# Mutating an antibody Fv against a Flavobacteriaceae DNA primase

The target is DNA primase from Flavobacteriaceae, possibly a single domain of it: MKRIIVDYNKLNTDILNLLIERFPDGYGDKDIISFRNAHNDLIEAVEVKTDDTIYLVKVGTHLAKAMIEFADDDNEADEGAPVENLDDGDITN

The starting Fv, numbered sequentially along each chain: VH: QVQLVQSGAEVKKPGASVKVSCKAFGYNFDYTALHWVRQAPGQGLEWVGWIVPGEALTRYAQKFQGRVTMTRDTSISTAYMELSRLRSDDTAVYYCARIPFKLTPGTKPYWGQGTMVTVSS VL: DIQMTQSPSSVSASVGDRVTIACQASQSISNNLNWYQQRPGKAPQLLIYKASNLQSGVPSRFSGSGSGTDFTLTINSLQPEDFATYYCQQGRPTILTFGGGTKLEIK

A model of the two together, with the target as the first chain:
């Protein structure tokens, strides 16, 4: 079972799809895994799996934005926005 | 069981501010969006904005930019909506609502009971 | 942003009647449309998601149809508890865009 830590720059539509499918109601504190990496940094992540890979997706503002925007771009919608297309209002605040 | 419990009714004068609270139970408050929606008497539903409490990520409807501030206290799972420079047409019931990322047979939105804010001189 | 237009703004009907409420989006939203019911003094409650899926506990006399820009809520054989206001809503989780509402009143 391969394990991959997913930071902001590794988020893609496949991983976001796994997140929304596992957590359609959102994830919570019980879903967050805490550990330290080789540099002794505290990492907080949620876990999603494929058949051969475990993705440890780092929690934070970037993930929250990506999940919300991806949910607007629902798999069944023809006119969904790109995952990274954020509202200007969010940037100013 | 998900539940949202809001603060009581407020009566305010024009020019004042109001701060409405919404206490959340039964779901993870920090990592899901909590929306605010208002309804003037006899009128439709009007979206005000949302907050994701863990990082205080917010988005406001353009109509309310500069007058609304959404905050939270994660230690008590409580969100706040503050509306400043009140005028009579801000008289409304203000709801908080928790909307899932995806609606499924097992997921649904949950709404607070509403908070009446009356703005009159 | 997308605008949602509901018609009629109100309708009078009797118990047992069939009622149809229309909702139109300013541009295509595929099937991503929700219907809410709001009884007087109460918060809105979800009835239908993704144009046609009944939420758990919603009576089968409610149905939704449509795709693209034109959507319909139908209530067959109205019951006394169905006299309420109905809202369509674009099913985006980031911006809650509601129609203007349709008030269903007893004739």
């Amino acid at each position: 079972m391969k394990r991959i830590i997913v930071d902001y720059n590794k988020l893609n539509t496949d991983i976001l799809n796994l997140l929304i499918e596992r957590f359609p109601d959102g994830y919570g504190d019980k879903d967050i895994i805490s550990f330290r990496n080789a540099h002794n940094d505290l990492i907080e992540a949620v876990e999603v799996k494929t058949d051969d890979t475990i993705y440890l997706v780092k929690v934070g503002t970037h993930l929250a934005k990506a999940m919300i925007e991806f949910a607007d771009d629902d798999n069944e919608a023809d006119e969904g926005a790109p995952v990274e297309n954020l509202d200007d209002g969010d940037i100013t605040n | 069981q998900v539940q949202l419990v809001q603060s009581g009714a407020e009566v305010k004068k024009p020019g004042a501010s109001v701060k409405v609270s919404c206490k959340a139970f039964g779901y993870n408050f920090d990592y899901t969006a909590l929306h605010w929606v208002r309804q003037a008497p006899g009128q439709g539903l009007e979206w005000v904005g949302w907050i994701v409490p863990g990082e205080a990520l917010t988005r406001y409807a353009q109509k309310f930019q500069g007058r609304v501030t959404m905050t939270r206290d994660t230690s008590i799972s409580t969100a706040y909506m503050e509306l400043s420079r009140l005028r009579s047409d801000d008289t409304a019931v203000y709801y908080c609502a928790r909307i899932p990322f995806k609606l499924t047979p097992g997921t649904k939105p949950y709404w607070g009971q509403g908070t009446m804010v009356t703005v009159s001189s | 942003d997308i605008q949602m237009t509901q018609s009629p703004s109100s309708v009078s009907a009797s118990v047992g009647d069939r009622v149809t409420i229309a909702c139109q989006a300013s541009q295509s939203i595929s099937n991503n449309l929700n219907w809410y019911q709001q009884r007087p003094g109460k918060a809105p409650q979800l009835l239908i998601y993704k144009a046609s899926n009944l939420q758990s506990g919603v009576p089968s006399r409610f149905s939704g149809s449509g795709s693209g820009t034109d959507f319909t809520l139908t209530i067959n054989s109205l019951q006394p508890e169905d006299f309420a206001t109905y809202y369509c809503q674009q099913g985006r989780p980031t911006i809650l865009t509601f129609g203007g509402g349709t008030k269903l009143e007893i004739k």

No experiment stands behind what follows; the structures and binding outcomes are all computed predictions.

## Variant 1: heavy R98T

Predicted affinity following heavy R98T turns out about unchanged, so the starting design remains the running best. Heavy Arg98 in CDR-H3 forms a salt bridge with target Asp25, whereas threonine makes no lasting contact and the pose shifts. The bridge appears dispensable here.

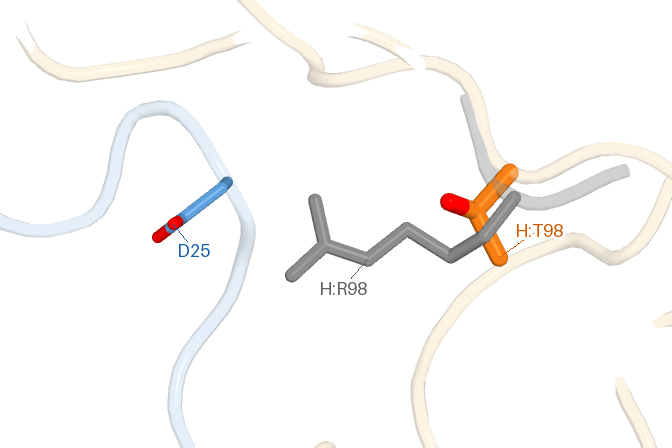
Heavy R98T beside target Asp25, with the old side chain gray, the new one orange and the target blue. These views use one predicted model apiece and draw its polar contacts as dashes; the discussion ignores those that don't recur across predictions.

## Variant 2: heavy L57I + heavy F101E

The heavy L57I + F101E variant loses a great deal of predicted affinity and is dropped. Heavy Leu57 in CDR-H2 rests against target Lys65, while heavy Phe101 in CDR-H3 sits among target Ile20, Pro24, Gly26, Met67, Ile68 and Ala71. Burying a charged glutamate in that largely hydrophobic pocket is a plausible cause, but the variant cannot be placed reliably and neither mutation is isolated.

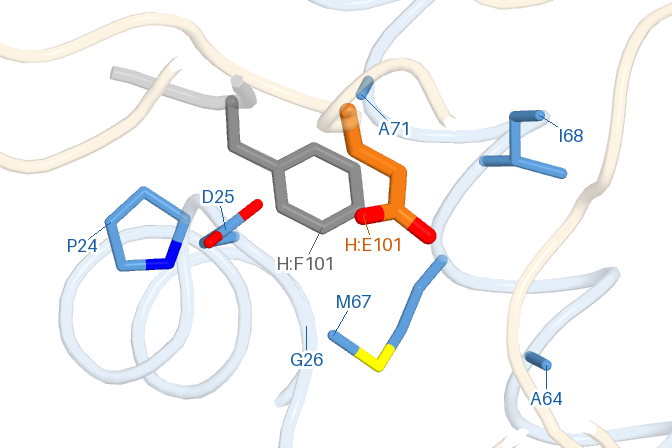
Heavy F101E with target Pro24, Gly26, Met67, Ile68 and Ala71.

## Variant 3: heavy P100L + light S28H

Heavy P100L + light S28H is expected to weaken binding sharply and is not kept. Heavy Pro100 in CDR-H3 only grazes target Pro24 and Asp25, and light Ser28 in CDR-L1 has no stable contact. With no dependable pose for the variant, contacts cannot explain the loss. Proline's rigid ring may help shape the loop that presents heavy Phe101.

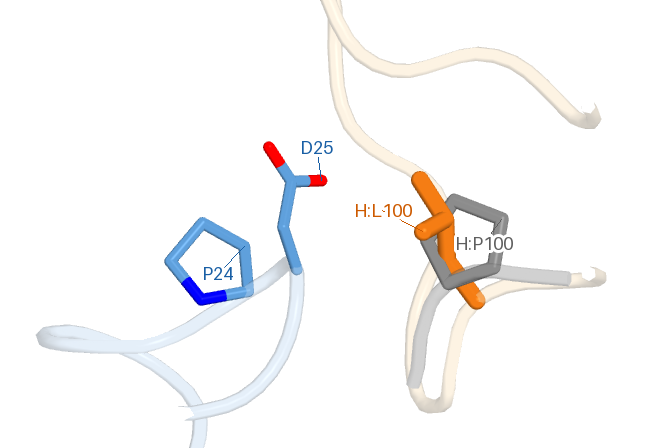
Heavy P100L near target Pro24 and Asp25.

## Variant 4: light T94S

In terms of predicted binding, light T94S is a large improvement and becomes the running best. Light Thr94 in CDR-L3 presses against target Ile68 and Asp72 and hydrogen-bonds to the latter. Serine keeps the Ile68 contact and that bond, and trades packing against Asp72 for a hydrogen bond from its own backbone. Heavy Arg98 also settles against target Asp25. Shedding a methyl group while keeping the hydroxyl may relieve crowding.

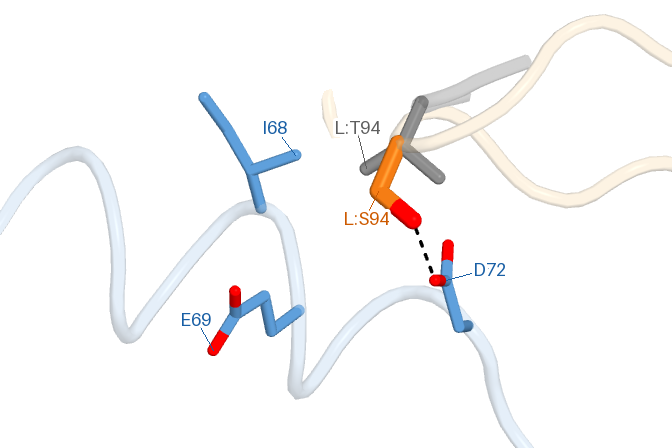
Light T94S with target Ile68, Glu69 and Asp72.

## Variant 5: heavy N28D + light S94T

Computed affinity following heavy N28D + light S94T turns out lower, so neither mutation is kept. Heavy Asn28 in CDR-H1 hydrogen-bonds to target Asp29; aspartate bonds to that residue's backbone but brings like charges together. Light Thr94 again leans on target Asp72, this time retaining the backbone hydrogen bond, which suggests that serine's advantage lies more in size than in that bond. Either mutation could contribute.

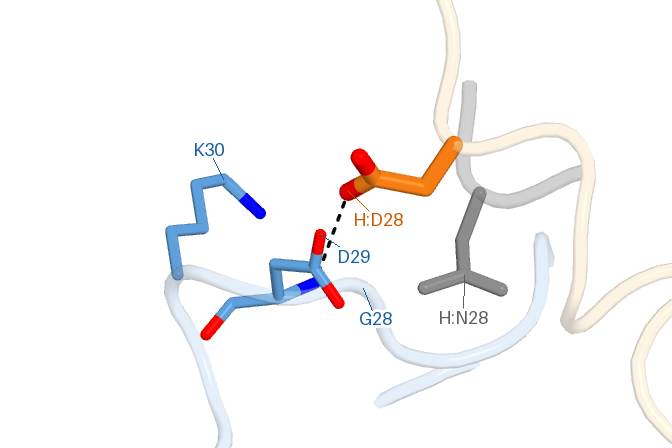
Heavy N28D near target Gly28, Asp29 and Lys30, with the old binder laid onto the new pose.

## Variant 6: heavy T107R + light S30Q

The heavy T107R + light S30Q variant loses predicted affinity and is set aside. In CDR-H3, heavy Arg107 keeps threonine's contacts with target Pro24 and Asp25 and adds a salt bridge to Asp25. However, heavy Arg98 loses its packing against that aspartate and its hydrogen bond to the aspartate's backbone, so the arginines may compete. In CDR-L1, light Gln30 merely brushes target Asp74 and Glu76, where serine has no stable contact.

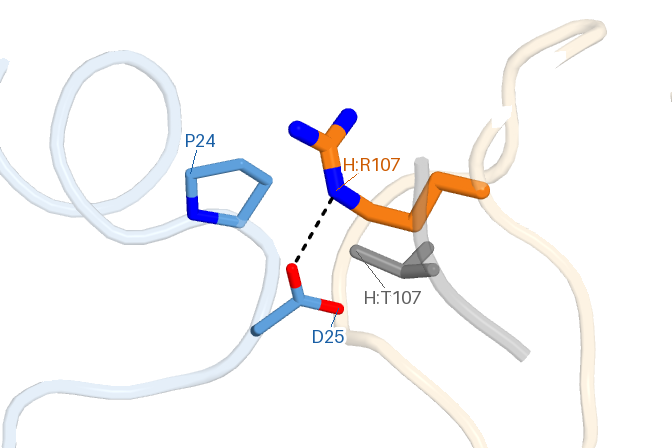
Heavy T107R with target Pro24 and Asp25.

## Variant 7: light S30N + light R92N

Light S30N + R92N is expected to leave binding about as it is, and the running best stands. Light Asn92 in CDR-L3 lies against target Asp72 as arginine does and adds a hydrogen bond, but light Ser94 loses its bonds to the same residue. Gain and loss may cancel. Light Asn30 only skims target Asn75 and Glu76.

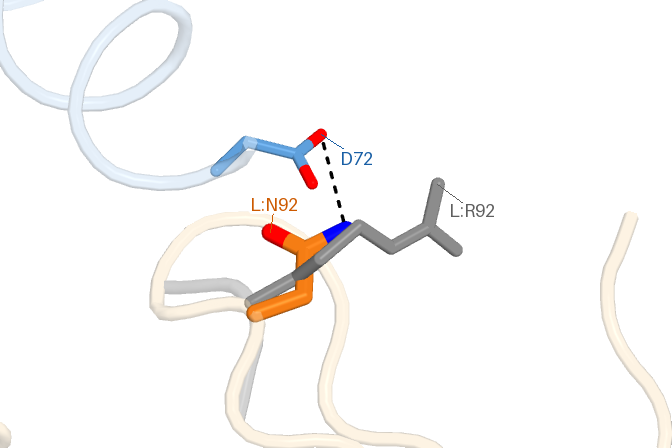
Light R92N beside target Asp72.

## Variant 8: heavy V52I

In terms of modelled binding, heavy V52I is an improvement and joins light T94S in the running best. Heavy Val52 in CDR-H2 scarcely reaches target Ala64 and Ile68. Isoleucine, one carbon larger, fits against the target helix at Thr61, Ala64 and Lys65, probably filling space that valine leaves empty. Elsewhere, light Pro93 gains contact with target Ile68, while heavy Asn28 and Tyr31 lose their packing against target Gly28 and Ile32, respectively.

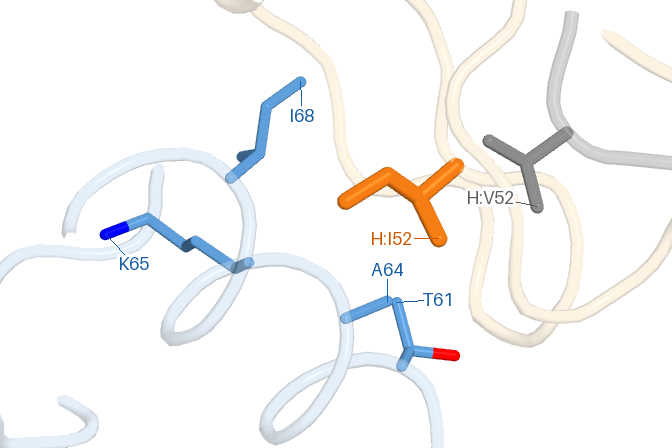
Heavy V52I with target Thr61, Ala64, Lys65 and Ile68.

## Variant 9: heavy R98M + light S94L

Predicted affinity following heavy R98M + light S94L turns out lower, and the pair is dropped. Heavy Met98 hardly meets target Asp25, giving up arginine's salt bridge and hydrogen bond. Light Leu94 lacks serine's hydroxyl, so it loses the side-chain bond to target Asp72 and sets a bulky nonpolar group against it. Variants 1 and 4 point toward the light mutation, though this pair cannot settle the matter.

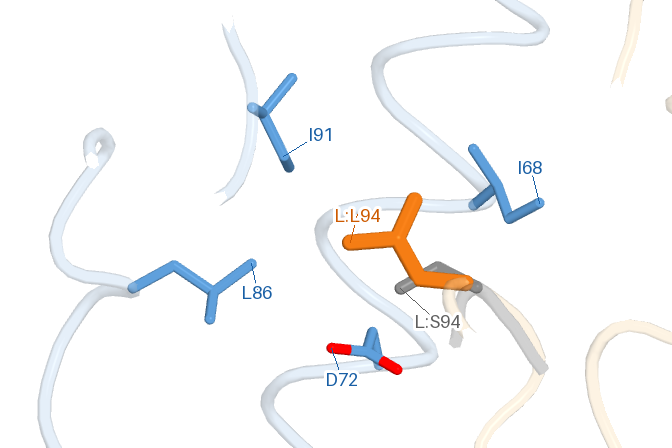
Light S94L with target Ile68, Asp72, Leu86 and Ile91.

## Variant 10: heavy L57Q + heavy F101M

The heavy L57Q + F101M variant suffers a large loss of computed affinity and is discarded. Heavy Gln57 retains leucine's contacts with target Thr61 and Lys65 but is more polar. Heavy Met101 stays in the pocket and reaches target Ala71, yet no longer packs against Pro24 and Gly26. Light Gly91 also loses its backbone bond to target Asn75. A flexible chain may fill this pocket less well than a flat ring.

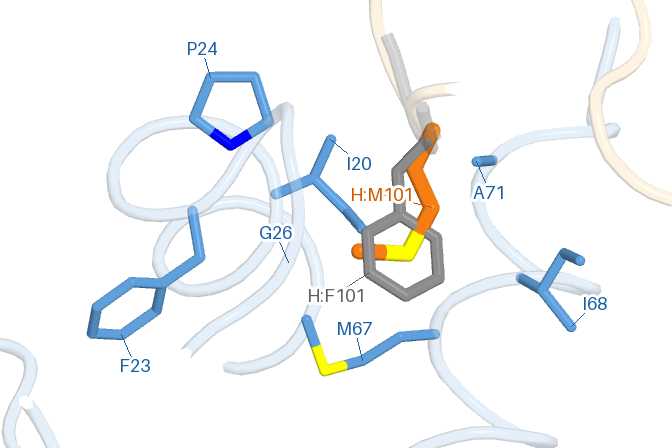
Heavy F101M among target Ile20, Pro24, Gly26, Met67, Ile68 and Ala71.

## Variant 11: heavy L57A

Heavy L57A is expected to weaken binding, so leucine stays. Alanine still touches target Lys65 but falls short of Thr61. The pose shifts and, despite some new contacts, heavy Ile52 also loses target Thr61 while heavy Tyr31 leaves target Val59 and Gly60. Leucine's bulk seems to help seat this side of the interface.

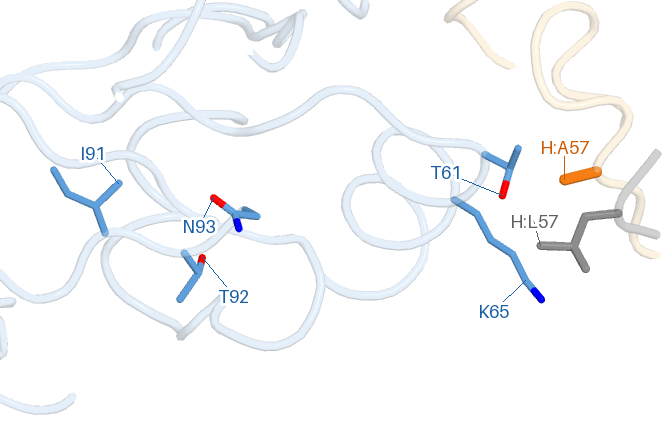
Heavy L57A with target Thr61 and Lys65.

## Variant 12: heavy T32F + heavy F101Y

In terms of predicted binding, heavy T32F + F101Y improves on the running best, and both mutations are carried forward. Heavy Thr32 in CDR-H1 has no persistent contact at this stage, whereas phenylalanine lies against target Gly26, whose lack of a side chain leaves room for a ring. Heavy Tyr101 preserves the pocket contacts and the main-chain bond to target Pro24, adding contact with target Ala71 and a backbone hydrogen bond to Asn75. Either mutation, or both, may supply the gain.

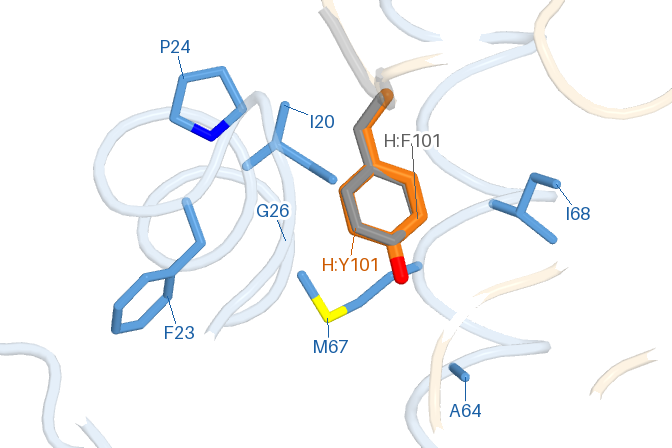
Heavy F101Y among target Ile20, Phe23, Pro24, Gly26, Met67 and Ile68.

## Variant 13: heavy Y101V + light N32M

Modelled affinity following heavy Y101V + light N32M turns out far lower, and neither is kept. Heavy Val101 still reaches target Ile20, Met67 and Ile68 but loses packing against Pro24, Gly26 and Ala71, along with the Asn75 bond. In CDR-L1, light Met32 exchanges asparagine's contacts with target Asn75 and Glu76 for contact with Asp74. An underfilled pocket is a likely contributor.

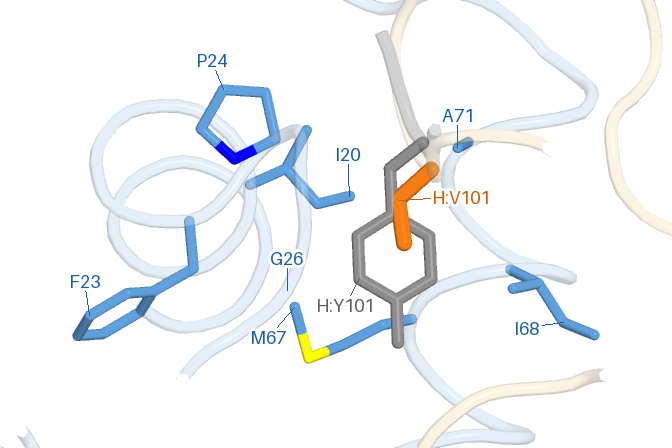
Heavy Y101V among target Ile20, Pro24, Gly26, Met67, Ile68 and Ala71.

## Variant 14: heavy T107F + light Q90N

The heavy T107F + light Q90N variant roughly keeps its predicted affinity, leaving the running best in place. Heavy Phe107 touches target Pro24 and Asp25 just as threonine does. In CDR-L3, shortening light Gln90 to asparagine removes a hydrogen bond to target Glu76. The effects may be small or may offset each other.

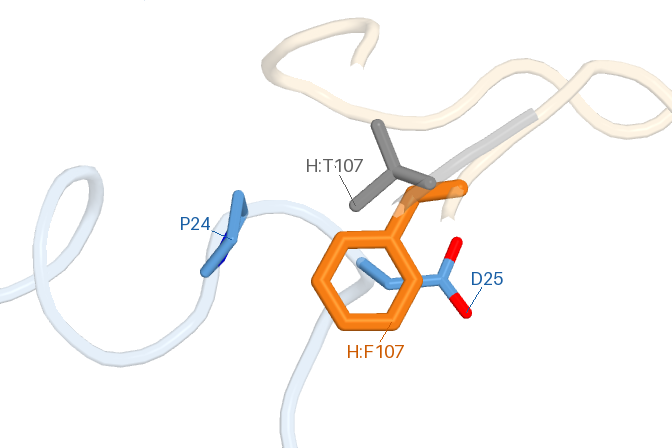
Heavy T107F with target Pro24 and Asp25.

## Variant 15: heavy R59T + light S28R

Heavy R59T + light S28R is expected to leave binding much as it is and is not adopted. Heavy Arg59 in CDR-H2 and light Ser28 only graze target Glu69 and Glu76, respectively, and neither replacement holds a contact. Both positions appear peripheral.

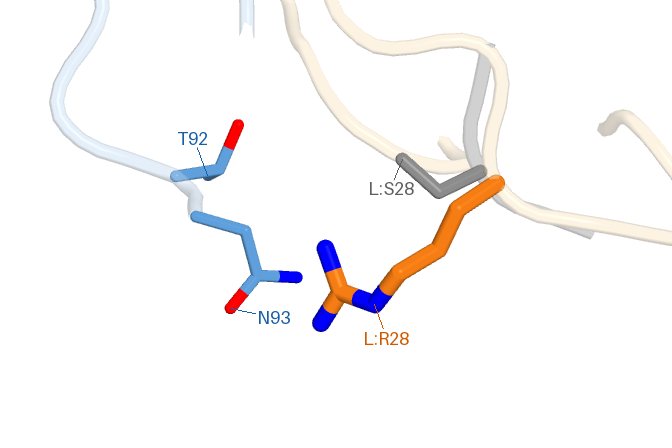
Light S28R with target Thr92 and Asn93.

## The final design: light T94S + heavy V52I + heavy T32F + heavy F101Y

Variant 12 is the overall best, predicted to bind far better than the start: VH: QVQLVQSGAEVKKPGASVKVSCKAFGYNFDYFALHWVRQAPGQGLEWVGWIIPGEALTRYAQKFQGRVTMTRDTSISTAYMELSRLRSDDTAVYYCARIPYKLTPGTKPYWGQGTMVTVSS VL: DIQMTQSPSSVSASVGDRVTIACQASQSISNNLNWYQQRPGKAPQLLIYKASNLQSGVPSRFSGSGSGTDFTLTINSLQPEDFATYYCQQGRPSILTFGGGTKLEIK

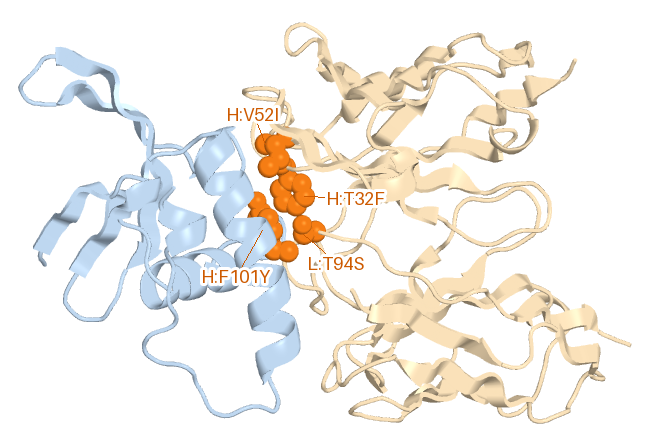
The final complex, with the target pale blue, the binder pale orange and side chains that differ from the start as orange spheres.

## What this target wants from a binder

The predictions favor an aromatic ring at heavy 101, filling the pocket between the target's Pro24–Gly26 loop and the helix carrying Met67, Ile68 and Ala71. Tyrosine there, together with heavy Phe32, fares best. They also favor substantial aliphatic side chains, heavy Ile52 and Leu57, against target Thr61 and Lys65, and a small hydroxyl-bearing serine at light 94 beside target Asp72. Polar contacts surround this core, including heavy Asn28 with target Asp29 and heavy Lys102 with target Glu21, although their individual worth is untested.

The predictions disfavor trimming heavy 57 to alanine or enlarging light 94. On the evidence of paired mutations only, they also argue against glutamate, methionine or valine at heavy 101, replacing heavy Pro100, placing an acid near target Asp29, and crowding another arginine onto target Asp25. Overall, well-fitted side chains appear to serve predicted binding better than added charge.